# Recognition of a helical, acid-rich face on a DUF86 domain protein by an antibody Fv

## The site and the starting antibody

The target's only tryptophan sits on a helix at the center of the site studied here, flanked by an aspartate and close to a glutamine. Around it lie greasy leucines and isoleucines, and beside them a cluster of further acidic residues. The target is a DUF86 domain-containing protein from Cyanophyceae, and the binder is an antibody Fv. Both the structures and the verdicts on binding below were computed from predicted models; nothing was measured.

Target sequence: MRREALKRLLDAFEAIKAIERFIENCTLDHYLDDELIQSAVERKFEIIGEALKRALEADPSVLTIIPDLHRIVGTRNRIIHVYEAVDQLILWDSIQNDLPGLKSSLLAVLEKDPPTT

Starting antibody, heavy and light chains: VH: EVQLQQSGPELVKPGASVKISCKASGYTLSEYDAHWVKQSHGKSLEWVGYTKPLNGRAGYNQKFKSKATLTLDNSSRTAYMELRSLTSEDSAVYYCVREALTPKSELTYYWGQGTTLTVSS VL: DIKMTQSPSSMYASLGERVTITCKASQGIGKSLSWFQQKPGKSPKTLIYRTSNLRDGVPSRFSGSGSGQDYSLTISSLEYEDMGIYYCLQSYSFIFTFGAGTKLELK

Predicted complex (target, then binder):
């Protein structure tokens, strides 16, 4: 895989870890009332979507490794295009259902082919 | 809409283990954490712990950490609570509670019918 | 742990009477408060979620309000089927805590 794509995949991986830290002690009920945490999560989700898009542009083989890439990028695009409101339940659902699988796929790639080498 | 069906009543001897199941059915846009609650004869409700839907990570009330093991099979929509080293203090009704969306896509809690556990020598 | 202080512990009321039950949290919990009704021998049923949202199928005589630390459940006109025990729950922290319950009995 191209070095530039690996660097973008690392950016996505780090952003997932940041989201995990942000919500580590946060219930969904709490999250729905916490504008600060919501804004932080929104920003990291934008970074994930952009990083995955850039990785795919740099190396099309990324799509075979991350089959849900278009759905995850689609969630980011919805957030960006609905700038007055973000459906926090959609974002939370993606965090719970999509990010763990994505994180595992990214870790497997990055352990096999670290971008720093 | 979500409905929860728990496994039937259990009568067990001290020192044994039991595994209570809770199956979700009905449509929802999304299901989240599964929780367990203990209610002892006329007492208030005690939260036991939770299990997350995809990674299976569980969190426990410290009082129950050595007593309970919580798991969730997201593909079958079934939560499990195993209680071990049973004593008469564990005799209670146990409820599963599922965090999920209503048909209006609003977060709420759905309750199972309860499972009565009786531990007697 | 967030302590939930529920009042009263029990009460008698007449049909058609306005009934109010309160819960006080030991810290702010935002909208993360639910109300449940439990009838004898039955499981709890959600009445109100996120402080004030009435679950579908719950009669409109039930309402919830509150913010910060102070929350209430109101029955505008008591009916026979409203007898039972009412609980509040905070879901702001991972360690969920319940009020001690309010037993509502008919005069």
């Amino acid at each position: 895989m191209r070095r530039e794509a690996l660097k973008r995949l690392l950016d996505a991986f780090e952003a997932i870890k940041a989201i995990e830290r942000f919500i580590e002690n946060c219930t969904l009920d709490h999250y729905l009332d916490d504008e600060l945490i919501q804004s932080a999560v929104e920003r990291k989700f934008e970074i994930i979507g952009e990083a995955l898009k850039r990785a795919l542009e740099a190396d099309p083989s990324v799509l075979t490794i991350i089959p849900d890439l278009h759905r995850i990028v689609g969630t980011r695009n919805r957030i960006i295009h609905v700038y007055e409101a973000v459906d926090q339940l959609i974002l939370w659902d993606s965090i719970q259902n999509d990010l763990p699988g994505l994180k595992s796929s990214l870790l497997a790639v990055l352990e096999k082919d670290p971008p720093t080498t | 809409e979500v409905q929860l069906q728990q496994s039937g009543p259990e009568l067990v001897k001290p020192g044994a283990s039991v595994k209570i199941s809770c199956k979700a059915s009905g449509y929802t846009l999304s299901e989240y954490d599964a929780h367990w609650v203990k209610q002892s004869h006329g007492k208030s409700l005690e939260w036991v712990g939770y299990t997350k839907p995809l990674n299976g990570r569980a969190g426990y009330n410290q009082k129950f950490k050595s007593k309970a093991t919580l798991t969730l099979d997201n593909s079958s929509r079934t939560a499990y609570m195993e209680l071990r080293s049973l004593t008469s203090e564990d005799s209670a009704v146990y409820y599963c509670v599922r965090e999920a969306l209503t048909p209006k896509s609003e977060l709420t809690y759905y309750w199972g019918q309860g499972t009565t556990l009786t531990v007697s020598s | 742990d967030i302590k939930m202080t529920q009042s009263p512990s029990s009460m008698y009321a007449s049909l058609g009477e306005r009934v109010t039950i309160t819960c006080k949290a030991s810290q702010g919990i935002g909208k993360s408060l639910s109300w449940f009704q439990q009838k004898p021998g039955k499981s709890p049923k959600t009445l109100i979620y996120r402080t004030s949202n009435l679950r579908d199928g719950v009669p409109s005589r039930f309402s919830g309000s509150g913010s910060g630390q102070d929350y209430s459940l109101t029955i505008s006109s008591l009916e026979y089927e409203d007898m039972g025990i009412y609980y509040c729950l905070q879901s702001y922290s991972f360690i969920f805590t319940f009020g001690a319950g309010t037993k509502l009995e008919l005069k």

Antibody residues carry the prefix H: or L: and are numbered sequentially along each chain; residues without a prefix belong to the target. The tryptophan is Trp92, next to Asp93. In the starting model, H:Tyr32 packed on both, and H:Ser30 hydrogen-bonded to Asp93. L:Arg50 formed salt bridges with Asp29 and Asp33, while L:Ser91 and L:Tyr92 made backbone hydrogen bonds to Thr27. Each design below was compared with the parent, the best predicted design up to that point.

## Heavy-chain CDR2 along the tryptophan helix

The first design carried H:K52R, in CDR2. H:Lys52 had only grazed Gln96. The design was a better predicted binder than the parent, so Arg52 was carried forward. The new side chain hydrogen-bonded to the backbone of Ile23 and Cys26 and packed on Trp92 and Gln96. Nearby, H:Leu54 gained a backbone hydrogen bond to Gln96. Since both residues are positively charged, the likely advantage was arginine's larger, flatter head group, which can form several hydrogen bonds.

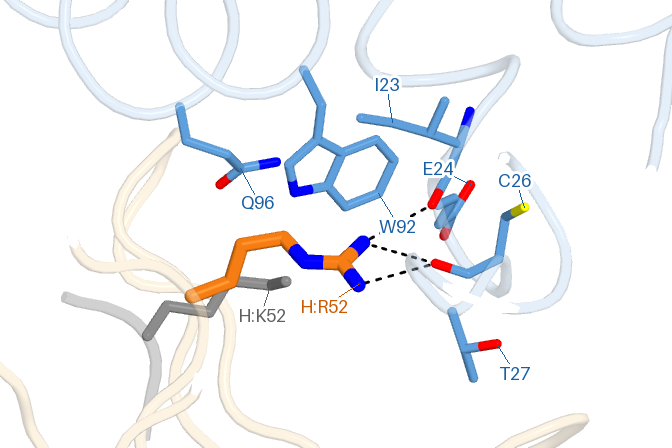
Close-up of H:K52R with the target's Ile23, Glu24, Cys26, Thr27, Trp92 and Gln96; the old side chain is gray, the new one orange and the target residues blue. These views use one predicted model apiece and draw its polar contacts as dashes; some don't hold up in repeat predictions, and the text doesn't count them.

Next came H:P53Y, one position along the same loop. H:Pro53 packed on Gln96. With tyrosine there, the design was a poorer predicted binder, and the parent kept its proline. Tyr53 made only slight contact with Gln96, Asn97 and Pro100, while H:Arg52 and H:Leu54 both lost their packing on Gln96. The bulkier ring probably disturbed its neighbors, and new hydrogen bonds from H:Tyr109 to Asp29 and from L:Ser32 to Asp33 did not make up for it.

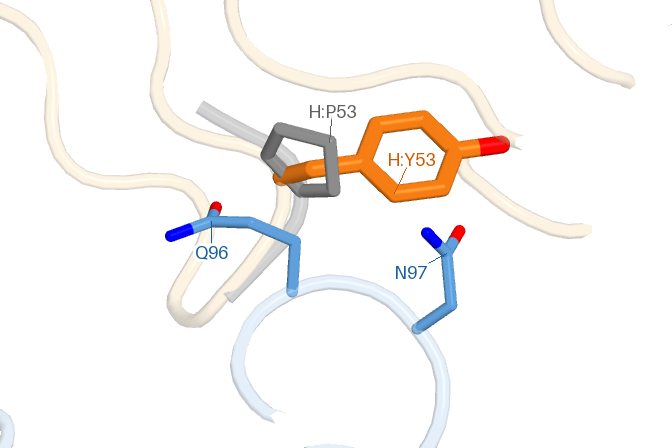
Close-up of H:P53Y with the target's Gln96 and Asn97.

## Light-chain loops beside Asp29 and Asp33

L:K31Y changed a CDR1 residue that lay near Asp33 but made little contact with it. The design was about as good a predicted binder as the parent, which stayed in place. Tyr31 also made only slight contact with Asp33, and L:Ser91 lost its packing on Asp29. The similar outcome probably reflects how little either side chain contributed.

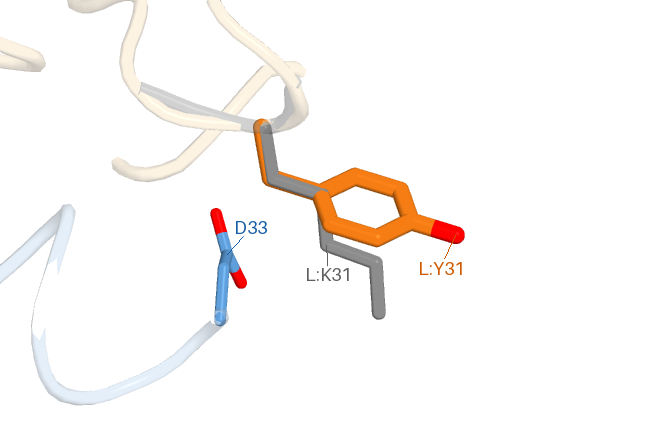
Close-up of L:K31Y with the target's Asp33.

In CDR3, L:S91I replaced a serine that packed on Asp29, hydrogen-bonded to it, and made a backbone hydrogen bond to Thr27. This design was a poorer predicted binder and was not carried forward. Ile91 kept the backbone bond and the packing but lost the hydrogen bond to Asp29. That loss is the likely reason, because a hydrocarbon side chain cannot hydrogen-bond to an acid.

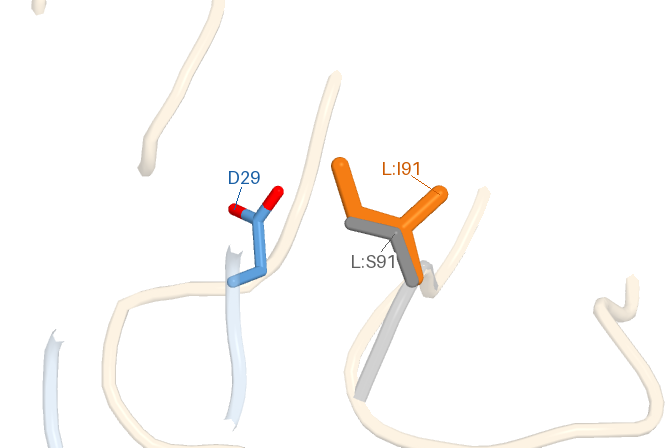
Close-up of L:S91I with the target's Asp29.

## Heavy-chain CDR1 and CDR3 over the central helices

H:Y32E altered the CDR1 tyrosine that packed on Leu28, Trp92, Asp93 and Gln96. The result was a far poorer predicted binder, and the parent was unchanged. The model gave no reliable placement of the antibody, so no new contacts could be read. The edit swapped an aromatic ring beside Trp92 for a negative charge beside Asp93, and both changes probably hurt.

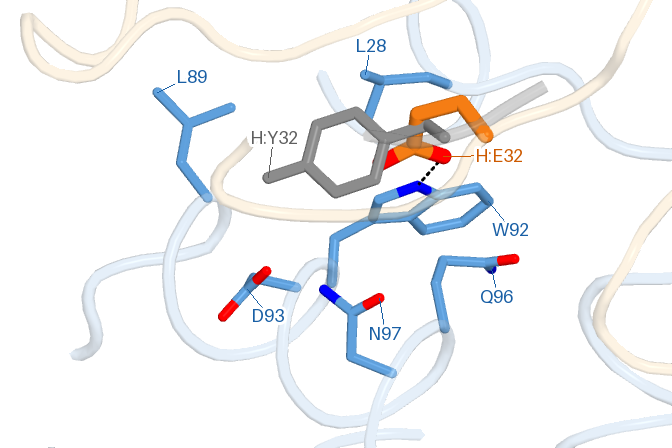
Close-up of H:Y32E with the target's Leu28, Leu89, Trp92, Asp93, Gln96 and Asn97.

H:L107R was made in CDR3, where the leucine packed on Leu28. The design was, in prediction, neither a better nor a poorer binder, and Leu107 was retained. Arg107 still packed on Leu28, reached Leu89 as well, and formed a salt bridge with Asp29. Meanwhile H:Leu54 lost its packing on Pro100. The contacts alone do not show why the added charge pairing brought no gain.

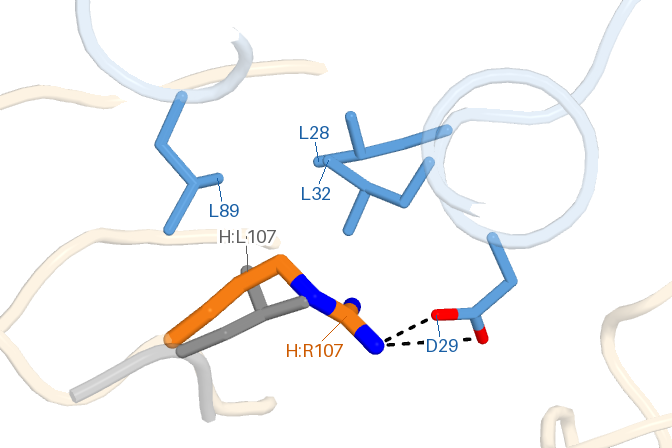
Close-up of H:L107R with the target's Leu28, Asp29, Leu32 and Leu89.

The next design combined two edits, H:N55D/H:E99D. H:Asn55, in CDR2, touched Glu20 lightly; H:Glu99, in CDR3, packed on Leu28. Together the edits gave a far poorer predicted binder, and neither was kept. Again the antibody could not be placed with confidence. A negative charge near Glu20 would be expected to repel, and the shorter Asp99 may have reached Leu28 less well, but the two effects were not separated.

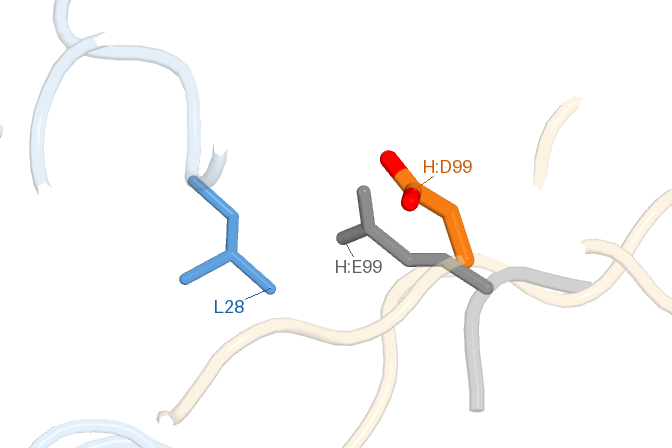
Close-up of H:E99D laid onto the parent's pose, with the target's Leu28.

## Arg52, the CDR1 serine and the Thr27 loop

H:L29H/H:R52W paired a CDR1 leucine that had no steady target contact with the CDR2 arginine, which hydrogen-bonded to the backbone of Ile23 and Cys26 and packed on Trp92 and Gln96. The design was a poorer predicted binder, and the parent stood. The antibody settled in a different pose, with Trp52 packed on Leu6, Lys7, Leu10 and Pro114 and His29 still without steady contact. The large, mostly nonpolar tryptophan may have favored that other greasy surface, although the edits were not tested apart.

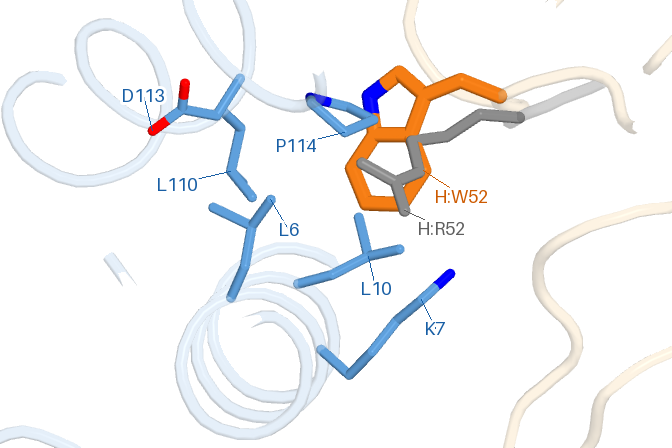
Close-up of H:R52W, with the old binder laid onto the new pose, and the target's Leu6, Lys7, Leu10, Leu110, Asp113 and Pro114.

H:S30M/L:S93P touched both chains. H:Ser30 hydrogen-bonded to Asp93, and L:Ser93 made slight contact with Thr27. The pair produced a far poorer predicted binder, so both serines remained. No dependable pose emerged. Methionine could not replace serine's hydrogen bond to Asp93, which may have contributed; the share due to the proline is unknown.

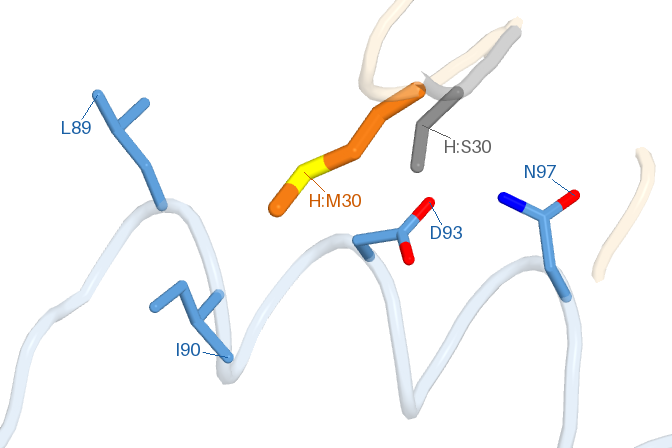
Close-up of H:S30M with the target's Leu89, Ile90, Asp93 and Asn97.

L:F96S was tested alone. L:Phe96, in CDR3, packed on Thr27. With serine the design was a poorer predicted binder, and the phenylalanine stayed. Ser96 made no steady target contact, and the nearby L:Phe94 also lost its packing on Thr27. Serine was probably too small to fill the space left by the ring.

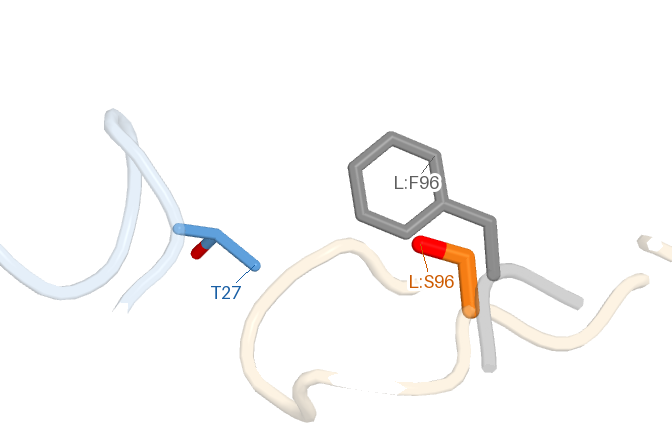
Close-up of L:F96S with the target's Thr27.

## Paired positions across both chains

H:R52L/H:E99W returned to two positions already described: Arg52, with its hydrogen bonds to the backbone of Ile23 and Cys26 and its packing on Trp92 and Gln96, and Glu99, packed on Leu28. Here the design was a far poorer predicted binder, and the parent was retained. The antibody had no trustworthy placement. Leucine cannot supply arginine's hydrogen bonds, a plausible part of the loss, but the tryptophan at 99 may also have contributed.

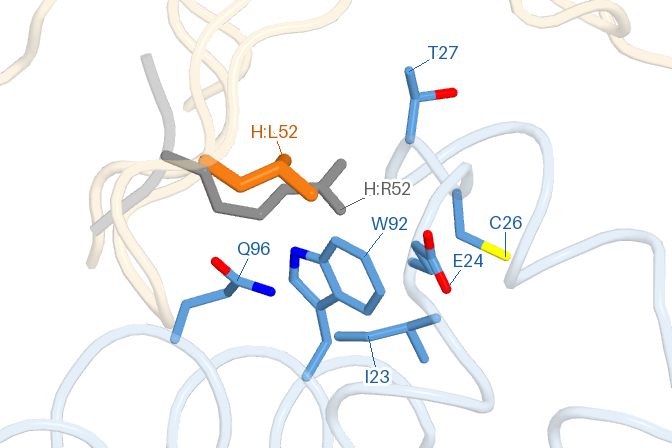
Close-up of H:R52L with the target's Ile23, Glu24, Cys26, Thr27, Trp92 and Gln96.

H:L101F/L:F96H joined a heavy-chain CDR3 leucine that only brushed Leu89 to the light-chain phenylalanine packed on Thr27. The combination was a poorer predicted binder and was set aside. Phe101 did pack on Leu89, and His96 still packed on Thr27, but L:Phe94 lost its contact there. That loss, also seen with L:F96S, may have outweighed the gain at Leu89.

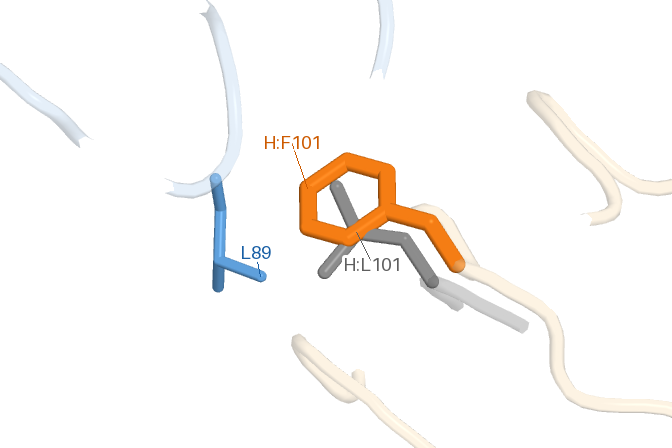
Close-up of H:L101F with the target's Leu89.

H:Y109E changed a CDR3 tyrosine in slight contact with Asp29. The design was a far poorer predicted binder, and Tyr109 was kept. No pose could be relied on. Glutamate would bring a negative charge toward an already acidic patch, so repulsion is the likeliest cause.

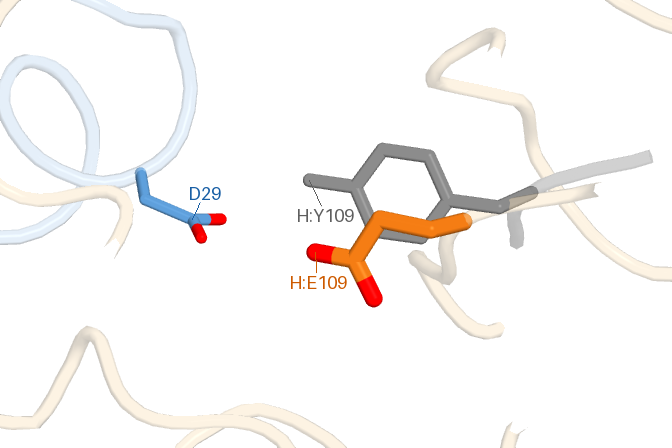
Close-up of H:Y109E with the target's Asp29.

H:S105R/L:Y92R introduced two arginines. H:Ser105 had no steady contact with the target; L:Tyr92 made a backbone hydrogen bond to Thr27 and packed on His30. The design was a better predicted binder, and both edits entered the parent. Arg92 kept the earlier contacts and added a salt bridge with Asp33, while Arg105 came only slightly near Ile90. Positive charge suits this acidic surface, but the benefit cannot be assigned to either arginine alone.

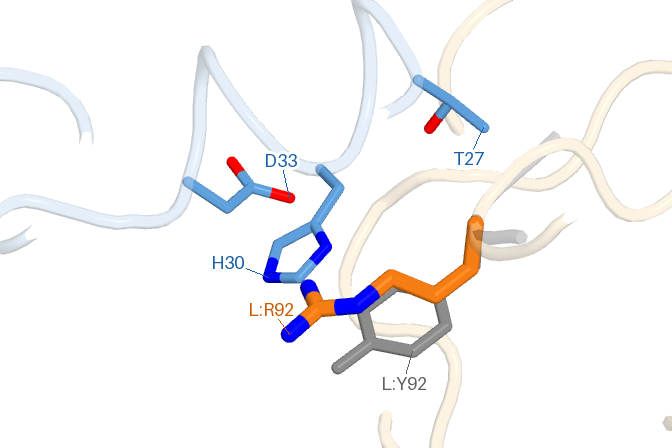
Close-up of L:Y92R with the target's Thr27, His30 and Asp33.

H:E31F altered a CDR1 residue that made slight contact with Asn97. This design was a better predicted binder than the parent, and Phe31 was carried forward. The contacts do not explain the result: Phe31 touched Asn97 no more than glutamate had, and H:Tyr32 and H:Leu54 lost their packing on Leu28 and Gln96, respectively. Removing a negative charge from an antibody facing an acidic site may have helped.

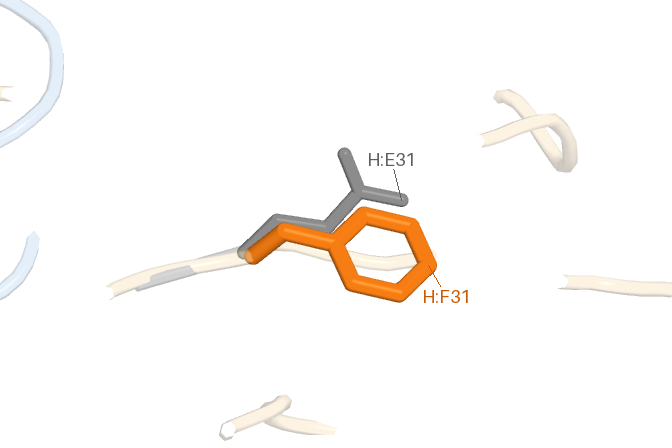
Close-up of H:E31F, with no target residue close enough to be drawn.

H:R52W/H:Y109M changed Arg52, still bonded to the backbone of Ile23 and Cys26 and packed on Trp92 and Gln96, together with Tyr109, which lightly touched Asp29. The outcome was a far poorer predicted binder, and the parent stayed as it was. The pose shifted: Trp52 packed on Leu6, Leu10, Leu110 and Pro114 and hydrogen-bonded to the backbone of Leu110, while Met109 barely met Arg3. Loss of arginine's polar contacts probably contributed, though the two edits were not separated.

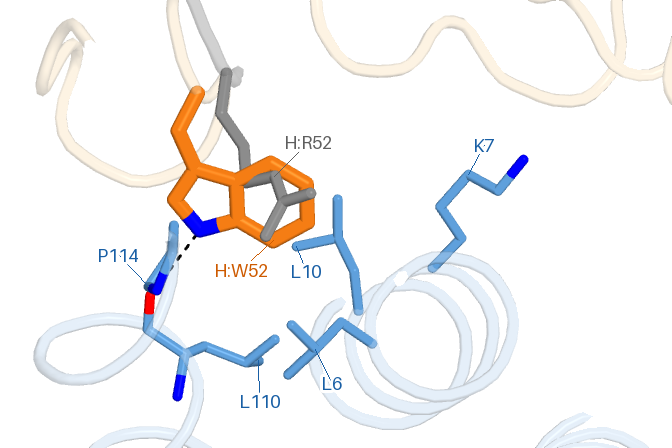
Close-up of H:R52W, with the old binder laid onto the new pose, and the target's Leu6, Lys7, Leu10, Leu110 and Pro114.

## The complete interface

The overall best design was therefore the starting antibody with H:K52R, H:S105R, L:Y92R and H:E31F. It was a far better predicted binder than the starting design, with a confidently modelled interface. In that model H:Arg105 formed a salt bridge with Asp87, and H:Arg57 formed one with Glu24. L:Arg92 kept its backbone hydrogen bond to Thr27 and its packing on His30, but its salt bridge with Asp33 was no longer present.

Final antibody, heavy and light chains: VH: EVQLQQSGPELVKPGASVKISCKASGYTLSFYDAHWVKQSHGKSLEWVGYTRPLNGRAGYNQKFKSKATLTLDNSSRTAYMELRSLTSEDSAVYYCVREALTPKRELTYYWGQGTTLTVSS VL: DIKMTQSPSSMYASLGERVTITCKASQGIGKSLSWFQQKPGKSPKTLIYRTSNLRDGVPSRFSGSGSGQDYSLTISSLEYEDMGIYYCLQSRSFIFTFGAGTKLELK

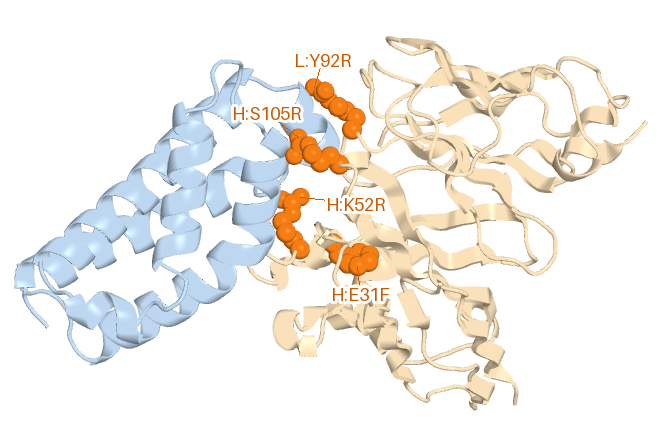
The whole final complex, with the target pale blue, the binder pale orange and the side chains that differ from the start shown as orange spheres.

## What this target wants from a binder

The predictions favor arginine at H:52, where it can hydrogen-bond to the backbone of Ile23 and Cys26 while packing on Trp92 and Gln96. Lysine was poorer in a direct comparison; leucine and tryptophan appeared only in poorer paired designs. Beside it, compact H:Pro53 was preferred to tyrosine, and H:Leu54 supplied greasy packing between the helices.

H:Tyr32 is best kept aromatic against Trp92, and H:Ser30 is worth keeping for its hydrogen bond to Asp93, though its replacement was tested only alongside another edit. In the light chain, the predictions favor a small polar residue at L:91 to hydrogen-bond to Asp29, and phenylalanine at L:96 to pack on Thr27. L:Arg50, never varied, bridged Asp29 and Asp33 in the final model.

Added positive charge can suit the acidic surface, as the joint gain with arginines at H:105 and L:92 suggests, but it is no guarantee: arginine at H:107 brought no change. L:31 was similarly tolerant of the one edit tried. Phenylalanine was favored over glutamate at H:31, for reasons the contacts leave open.

Above all, the predictions advise against new acidic side chains facing this site, as glutamate at H:32 or H:109 shows. Caution also applies to H:55 and H:99, where the paired aspartates fared far worse but their effects remain unseparated.